Designing a minibinder against a putative tRNA methyltransferase

A helical tyrosine with two arginines close by marks this site on the putative tRNA (cytidine(34)-2'-O)-methyltransferase from an Acholeplasmataceae bacterium. Every structure and outcome here comes from a model, and none has been checked by experiment.

Target sequence: MARNNIVLYQPEIPQNVGNIMRTAFAGGAVLHMIEPLGFSLASRYLRRSGVNYIDQVEYRLYCDLDEFFRENPGGEYFFLTRYGERMFYEGELADTGKDYYFIFGRESTGIPKEILNAHLDRCIRLPMSASVRALNLSNTVAIVLYEALRQQGYLGLSRQEPDNFKGSNYLRE

Starting binder, 76 residues: QDEDGYDIYTAEYVFDDPDKPLDVTMTFFENPEDEDKDKLILTINGEVREFGSDQVFEGFQIFDDVINFGADALDQ

Co-folded model of the target and the binder:
């Protein structure tokens, strides 16, 4: 079964990380964060943004990107950057025997140029209006994760309102 | 960490555009022993804004908006 991984390089804004924790938990992804962060993980601003998901999402911390790669070898790595020449949907993400890693940069400055330059064939972008500099990090993560999930058939995720909530017949009642 | 017990986090974004230049610095001062002392300072094109502990969330959001949409986000 394919495993999707969200990798945040030096995230700066606790609200974005909290939203991403929710997205990762909902989509069954593992979250990886490369230090330094722009806030403490004990911060109330992160806890407020993450609600109850901070204790439920699987996440890991790394002191640098080199440690991340040493601990996570053999994956399919993609770098999200506005400078990518391939679109996020052009990757073949459907193979259920692979681990996929989507690497996102700082909200302010993105992924450092020297890192992107070393991985040019793995840089991908979202198509967007020429009038927009960037989308919010948490929105970009959600779009990319759910495109990967779409290609993979949403395996392991519920496609109906679960019976432990309102159930699939709620609208017809 | 300074002598007042702050953990200090800084982010900076510079966009050198002849029509709409942007120079933003965000400094977040987090006090793990007294959350009422938390503060955040934004400097946007030389204009300084300080956000006390009850406004730190707003400060983060303004930084995010400005780096995504430019200084025009301040008029929204």
């Amino acid at each position: 079964m394919a495993r999707n991984n969200i990798v945040l390089y030096q995230p700066e804004i606790p609200q974005n990380v909290g939203n991403i924790m929710r997205t990762a938990f909902a989509g069954g992804a593992v979250l990886h964060m490369i230090e330094p962060l722009g806030f403490s993980l004990a911060s109330r601003y992160l806890r407020r943004s993450g609600v109850n998901y901070i204790d439920q999402v699987e996440y890991r911390l790394y002191c640098d990107l080199d440690e991340f790669f040493r601990e996570n070898p053999g994956g399919e790595y993609f770098f999200l950057t506005r400078y990518g020449e391939r679109m996020f949907y052009e990757g073949e993400l459907a193979d259920t025997g692979k681990d996929y890693y989507f690497i996102f940069g700082r909200e302010s400055t993105g992924i450092p140029k020297e890192i992107l330059n070393a991985h040019l064939d793995r840089c991908i972008r979202l198509p967007m209006s020429a009038s927009v500099r960037a989308l919010n990090l948490s929105n970009t993560v959600a779009i990319v994760l759910y495109e990967a999930l779409r290609q993979q058939g949403y395996l392991g995720l519920s496609r109906q309102e679960p019976d432990n909530f309102k159930g699939s017949n709620y609208l017809r009642e | 960490q300074d002598e007042d017990g702050y953990d200090i986090y800084t982010a900076e974004y510079v966009f050198d555009d002849p029509d709409k230049p942007l120079d933003v610095t965000m400094t977040f001062f987090e006090n793990p022993e007294d959350e009422d002392k938390d503060k955040l300072i934004l400097t946007i094109n030389g204009e300084v804004r300080e956000f006390g502990s009850d406004q730190v969330f707003e400060g983060f959001q303004i930084f995010d908006d400005v780096i995504n949409f430019g200084a025009d986000a301040l008029d929204q």

The tyrosine is target Y45, and the arginines are R44 and R48. The binder meets the site with two strands, a loop and a helix. Each round makes replacements in the baseline, the best design so far. Residues labelled "target" belong to the enzyme, and all others to the binder.

Round 1. What does I67M/F69N do in the helix? Prediction: the pair ranks better and becomes the baseline. M67 keeps isoleucine's packing against target E107 and S108, and its backbone gains a hydrogen bond to target R133. N69 grazes that arginine, whereas F69 had no lasting contact, and F15 loses its packing there. Either replacement could account for the gain.

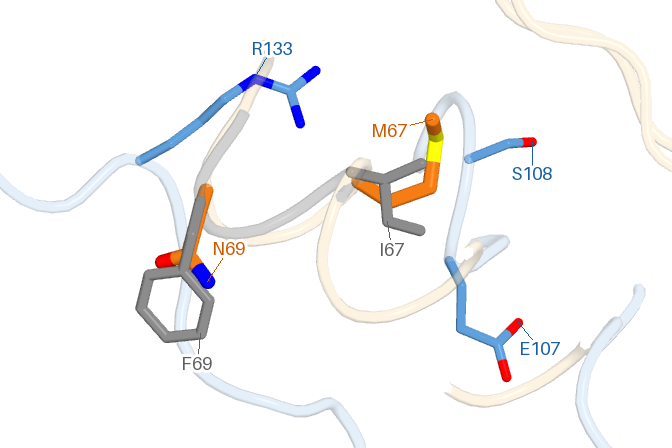
I67M/F69N beside target E107, S108 and R133, with old side chains gray, new ones orange and target residues blue. Only one of the repeated predictions is pictured each time, with dashes for its possible hydrogen bonds; some don't hold up in repeat predictions, and the text doesn't count them.

Round 2. How does A11K fare on the first strand? Prediction: binding is essentially unchanged, and the baseline stays. Lysine packs against target E12 as alanine does, but forms no salt bridge despite the opposite charges. The position seems to tolerate a longer side chain without rewarding it.

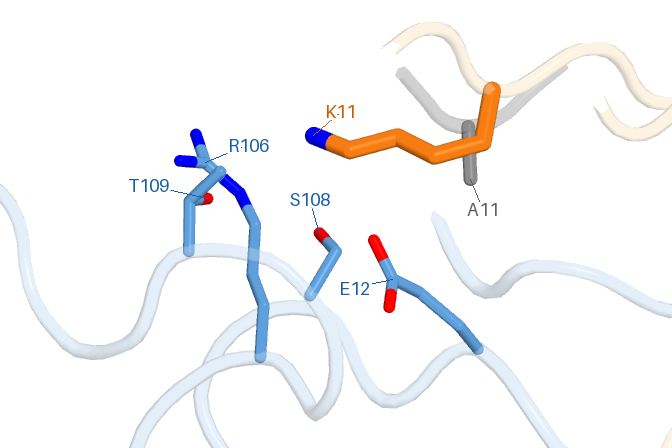
A11K with target E12, R106, S108 and T109.

Round 3. What follows from D64Y/N68D in the helix? Prediction: affinity falls sharply, so both are dropped. D64 packs against target I13 and hydrogen-bonds to target N16 and N136. Tyrosine packs more widely and bonds to the backbone of target L137, but loses the bond to target N136. D68 also gives up asparagine's backbone-to-backbone bond with target A134, leaving two possible causes.

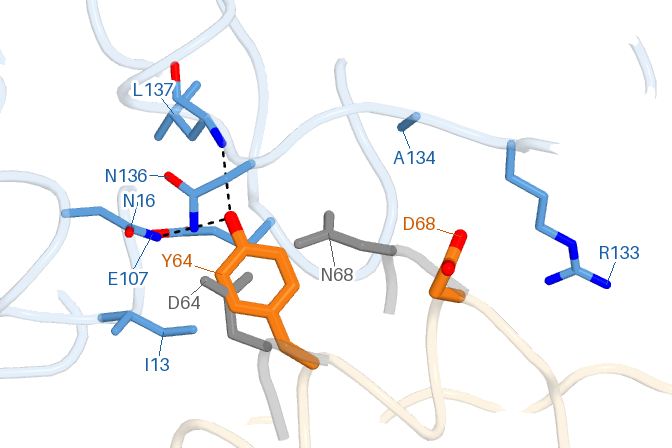
D64Y/N68D with target I13, N16, R133, A134 and N136.

Round 4. And D64Y alone? Prediction: it too ranks far worse, and D64 stays. Tyrosine trades aspartate's bonds to the two target asparagines for bonds to the backbone of target L135, N136 and L137. A compact carboxylate probably fits the asparagine amides better than a bulky ring does, even when the ring finds new partners.

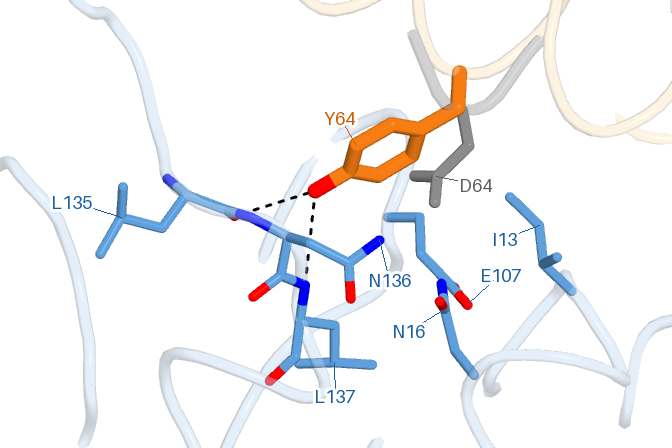
D64Y with target N16, L135, N136 and L137.

Round 5. What about A11R/F60W, spanning strand and helix? Prediction: the pair underperforms badly in silico and is set aside. R11 adds a salt bridge to target E12, while W60 extends phenylalanine's packing from target I13 and P14 to target Y45. However, the binder shifts, and F57 loses its backbone bond to target Q15. The added bulk may be displacing the helix, though neither replacement is isolated.

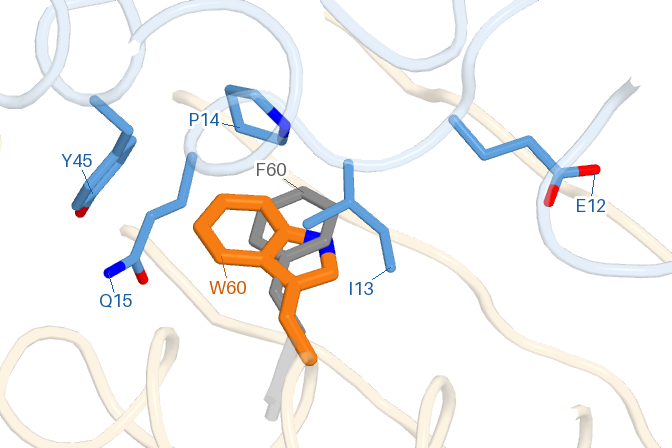
F60W with target I13, P14, Q15 and Y45.

Round 6. How does the first strand take Y9H? Prediction: the replacement is harmless but brings no gain, so Y9 remains. Both rings pack against target G38 and F39, and the hydrogen bond moves from the backbone of target S40 to that of target L37. Either polar ring appears adequate, even though D38 loses its salt bridge to target R44 in this model.

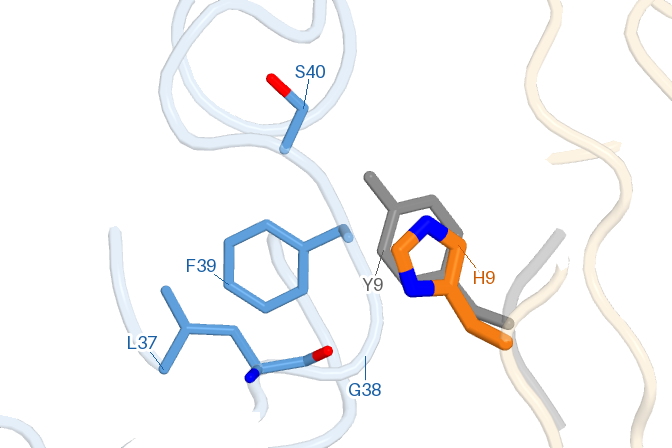
Y9H with target L37, G38, F39 and S40.

Round 7. What is the effect of D38K in the loop? Prediction: binding is reduced, and the baseline holds. Aspartate forms a salt bridge with target R44 and both hydrogen-bonds to and packs against target Y45. Lysine keeps only the packing. Losing both polar links is a likely cost, and a positive charge near the arginine may add to it.

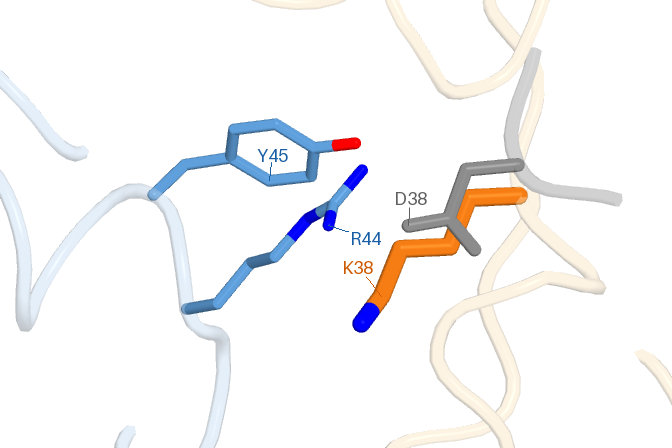
D38K with target R44 and Y45.

Round 8. What happens with P32F in the loop? Prediction: affinity rises, and F32 joins the baseline. Proline makes no sustained contact, but phenylalanine lies against target S40, A42 and S43. Nearby, E30 gains packing, a hydrogen bond and a salt bridge with target R44. The ring plausibly covers unused surface while helping its neighbor settle against the target.

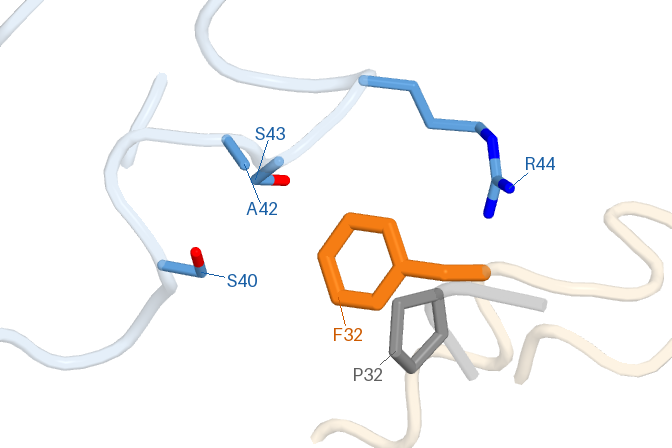
P32F with target S40, A42, S43 and R44.

Round 9. Where does N69R in the helix leave the design? Prediction: it ranks about level, and N69 is retained. Asparagine only brushes target R133, and arginine holds no contact at all. With so little to lose, this position probably lies at the edge of the interface.

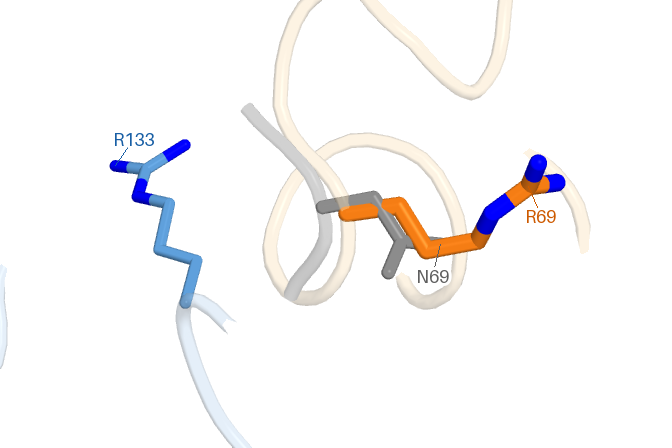
N69R with target R133.

Round 10. How does E30V/V56I compare, on the second strand and helix? Prediction: the pair is harmful and is discarded. E30 packs along target S43, R44 and Y45, hydrogen-bonds to the first two and pairs its charge with the arginine. Short, nonpolar valine keeps none of this. I56 packs against target Y45 just as V56 does, so the lost glutamate is the likelier cause, though it is not tested alone.

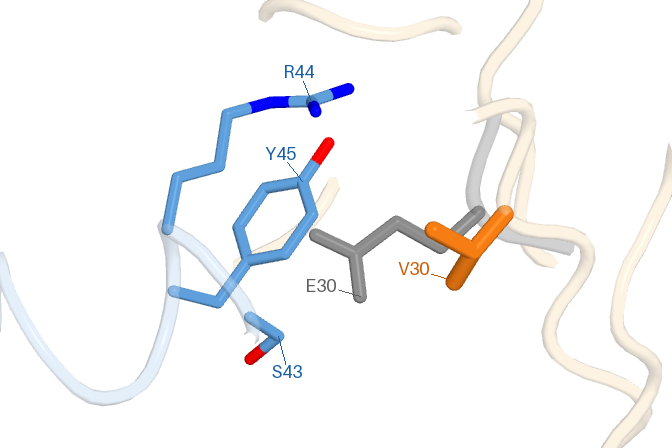
E30V with target S43, R44 and Y45.

Round 11. What comes of F60M/D64Y in the helix? Prediction: binding is greatly reduced, leaving the baseline in place. F60 covers target I13, P14 and Q15, but methionine reaches only the proline. Y64 lacks aspartate's bonds to target N16 and N136. Since D64Y alone is predicted to be very harmful, methionine's share is unclear.

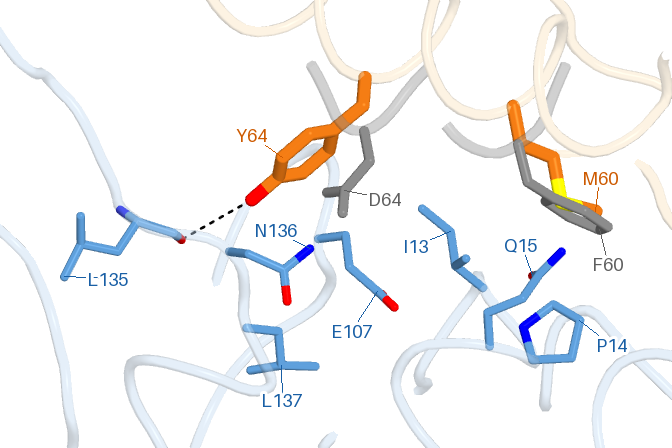
F60M/D64Y with target I13, P14, Q15 and N136.

Round 12. How do loop and helix respond to F32E/M67I? Prediction: affinity drops steeply, and neither is kept. Glutamate merely skims target S40, giving up the ring's packing, and E30 loses its hold on target R44. I67 still packs against target E107 and S108 but lacks the backbone bond to target R133. Contacts from both earlier gains disappear together, so the cost cannot be divided.

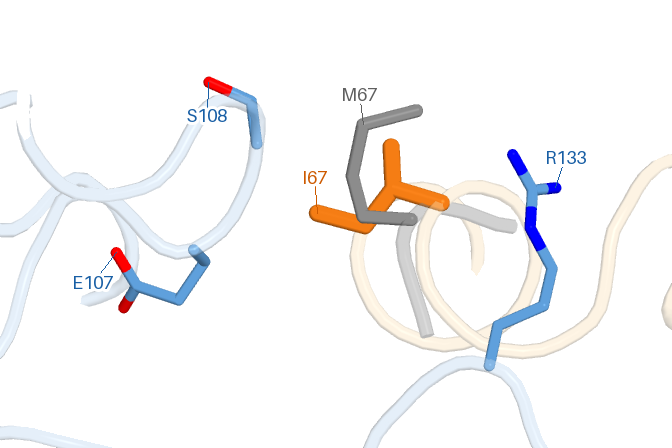
M67I with target E107, S108 and R133.

Round 13. What does D38V do in the loop? Prediction: it ranks worse, so D38 stays. Like lysine, valine keeps the packing against target Y45 but loses the hydrogen bond to it and the salt bridge to target R44. E30 also lets go of that arginine. Because valine is neutral, repulsion cannot explain both results, and aspartate's own polar contacts appear to matter.

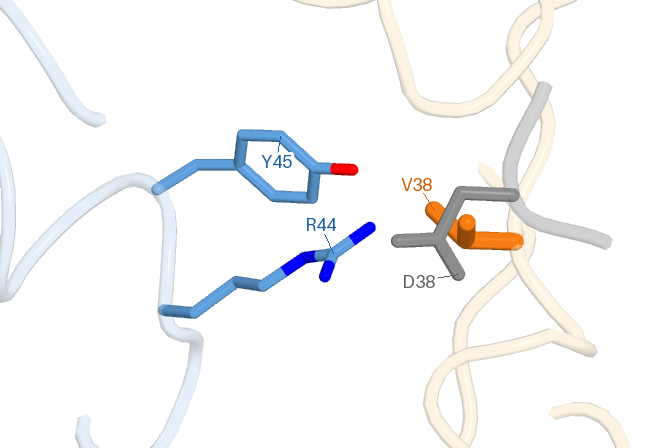
D38V with target R44 and Y45.

Round 14. What about M26N/F60W, on the second strand and helix? Prediction: the pair strongly underperforms in silico and is not adopted. N26 loses methionine's faint contact with target E12. W60 keeps phenylalanine's contacts and adds target Y45, but Y13 loses its bond to target R133, and A11 and F32 lose packing. Tryptophan may be too large here, although in both rounds it comes with another replacement.

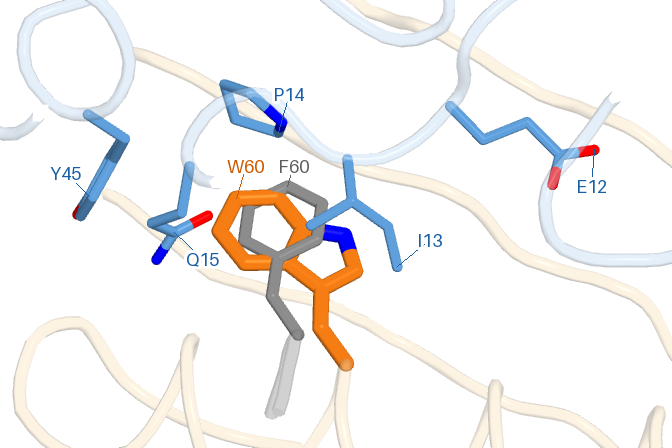
F60W with target E12, I13, P14, Q15 and Y45.

Round 15. How does the loop take E35Y/D38W? Prediction: the design ranks far worse, and the baseline stands. In the baseline, E35 forms a salt bridge with target R48, and D38 with target R44. With aromatic rings replacing both acids, the model cannot place the binder reliably, so the new contacts are unknown. Lost charge pairing and added bulk are both plausible causes.

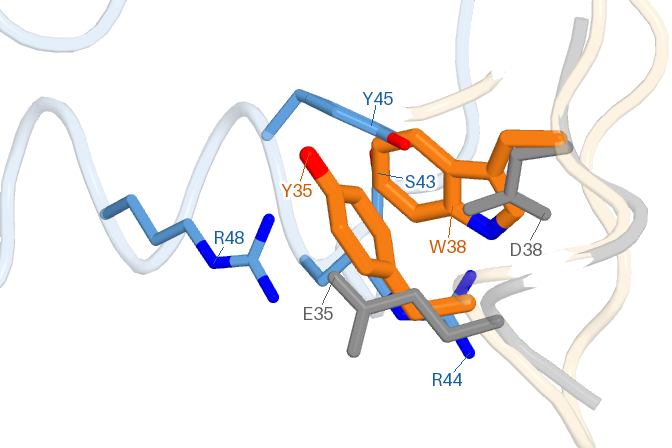
E35Y/D38W laid onto the baseline pose, with target R44, Y45 and R48.

Round 16. What results from F28Y/S53V, on the second strand and in a loop? Prediction: affinity falls, and both are dropped. Y28 packs against target F39 and Y45 as phenylalanine does. Serine only just reaches target Y45, whereas V53 bonds to it through its backbone. These contacts do not explain the decline, though E30 does lose bonds to target S43 and R44.

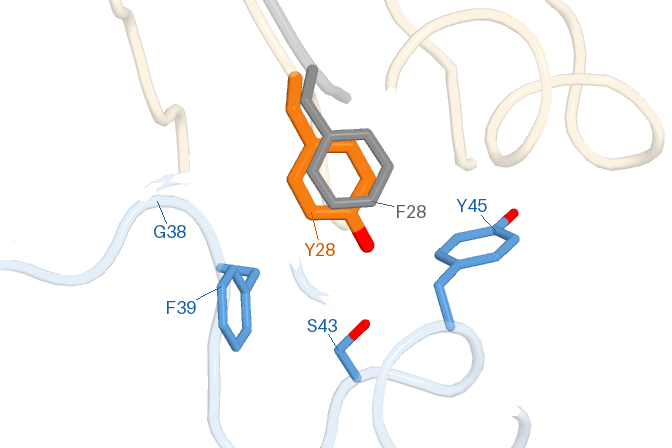
F28Y with target G38, F39, S43 and Y45.

Round 17. How does E35L/D64S fare, in loop and helix? Prediction: binding is reduced, and the baseline is kept. Leucine retains packing against target R44 and adds a backbone bond, but cannot make glutamate's salt bridge to target R48. Serine scarcely reaches target I13, N16 and N136, and makes neither of aspartate's hydrogen bonds. Either loss could matter, and small size alone does not seem sufficient at position 64.

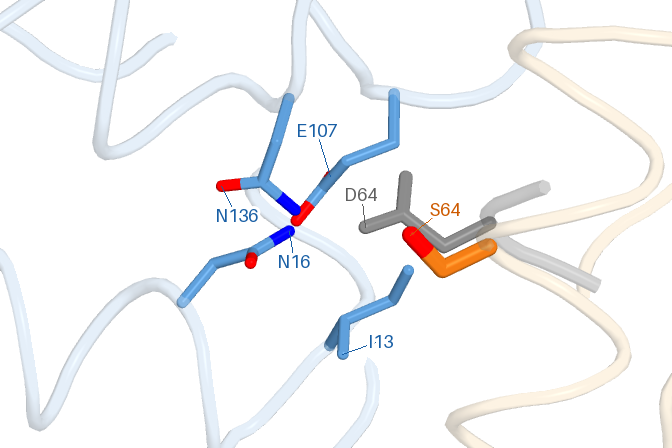
D64S with target I13, N16, E107 and N136.

The best design comes from round 8 and carries P32F/I67M/F69N. It ranks far better than the start, and its interface is modelled with confidence.

Final binder: QDEDGYDIYTAEYVFDDPDKPLDVTMTFFENFEDEDKDKLILTINGEVREFGSDQVFEGFQIFDDVMNNGADALDQ

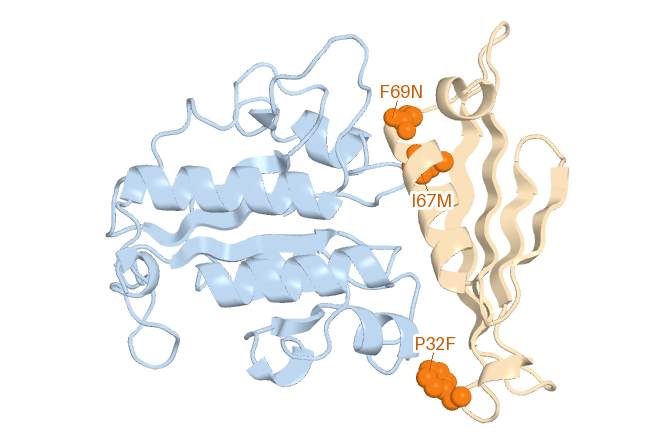
The final complex, with the target pale blue, the binder pale orange and side chains that differ from the start shown as orange spheres.

What does this target want from a binder? The predictions favor acids facing target R44 and R48: D38 has the most direct support, while E30 and E35 are tested only in pairs. They also favor aspartate at position 64, bonded to target N16 and N136, and phenylalanine at 32, covering target S40, A42 and S43.

The remaining modelled packing comes largely from F28, V56 and F57 around target Y45, F60 and F63 against target I13, and Y13 and M67 against target S108. Methionine at 67 is favored, though never isolated. Positions 9, 11 and 69 tolerate histidine, lysine and arginine respectively, without predicted gain.

The predictions argue against removing the acids, against tyrosine at 64 and, less certainly, against tryptophan at 60. Extra contacts are favored where they cover free surface and leave the existing polar network intact.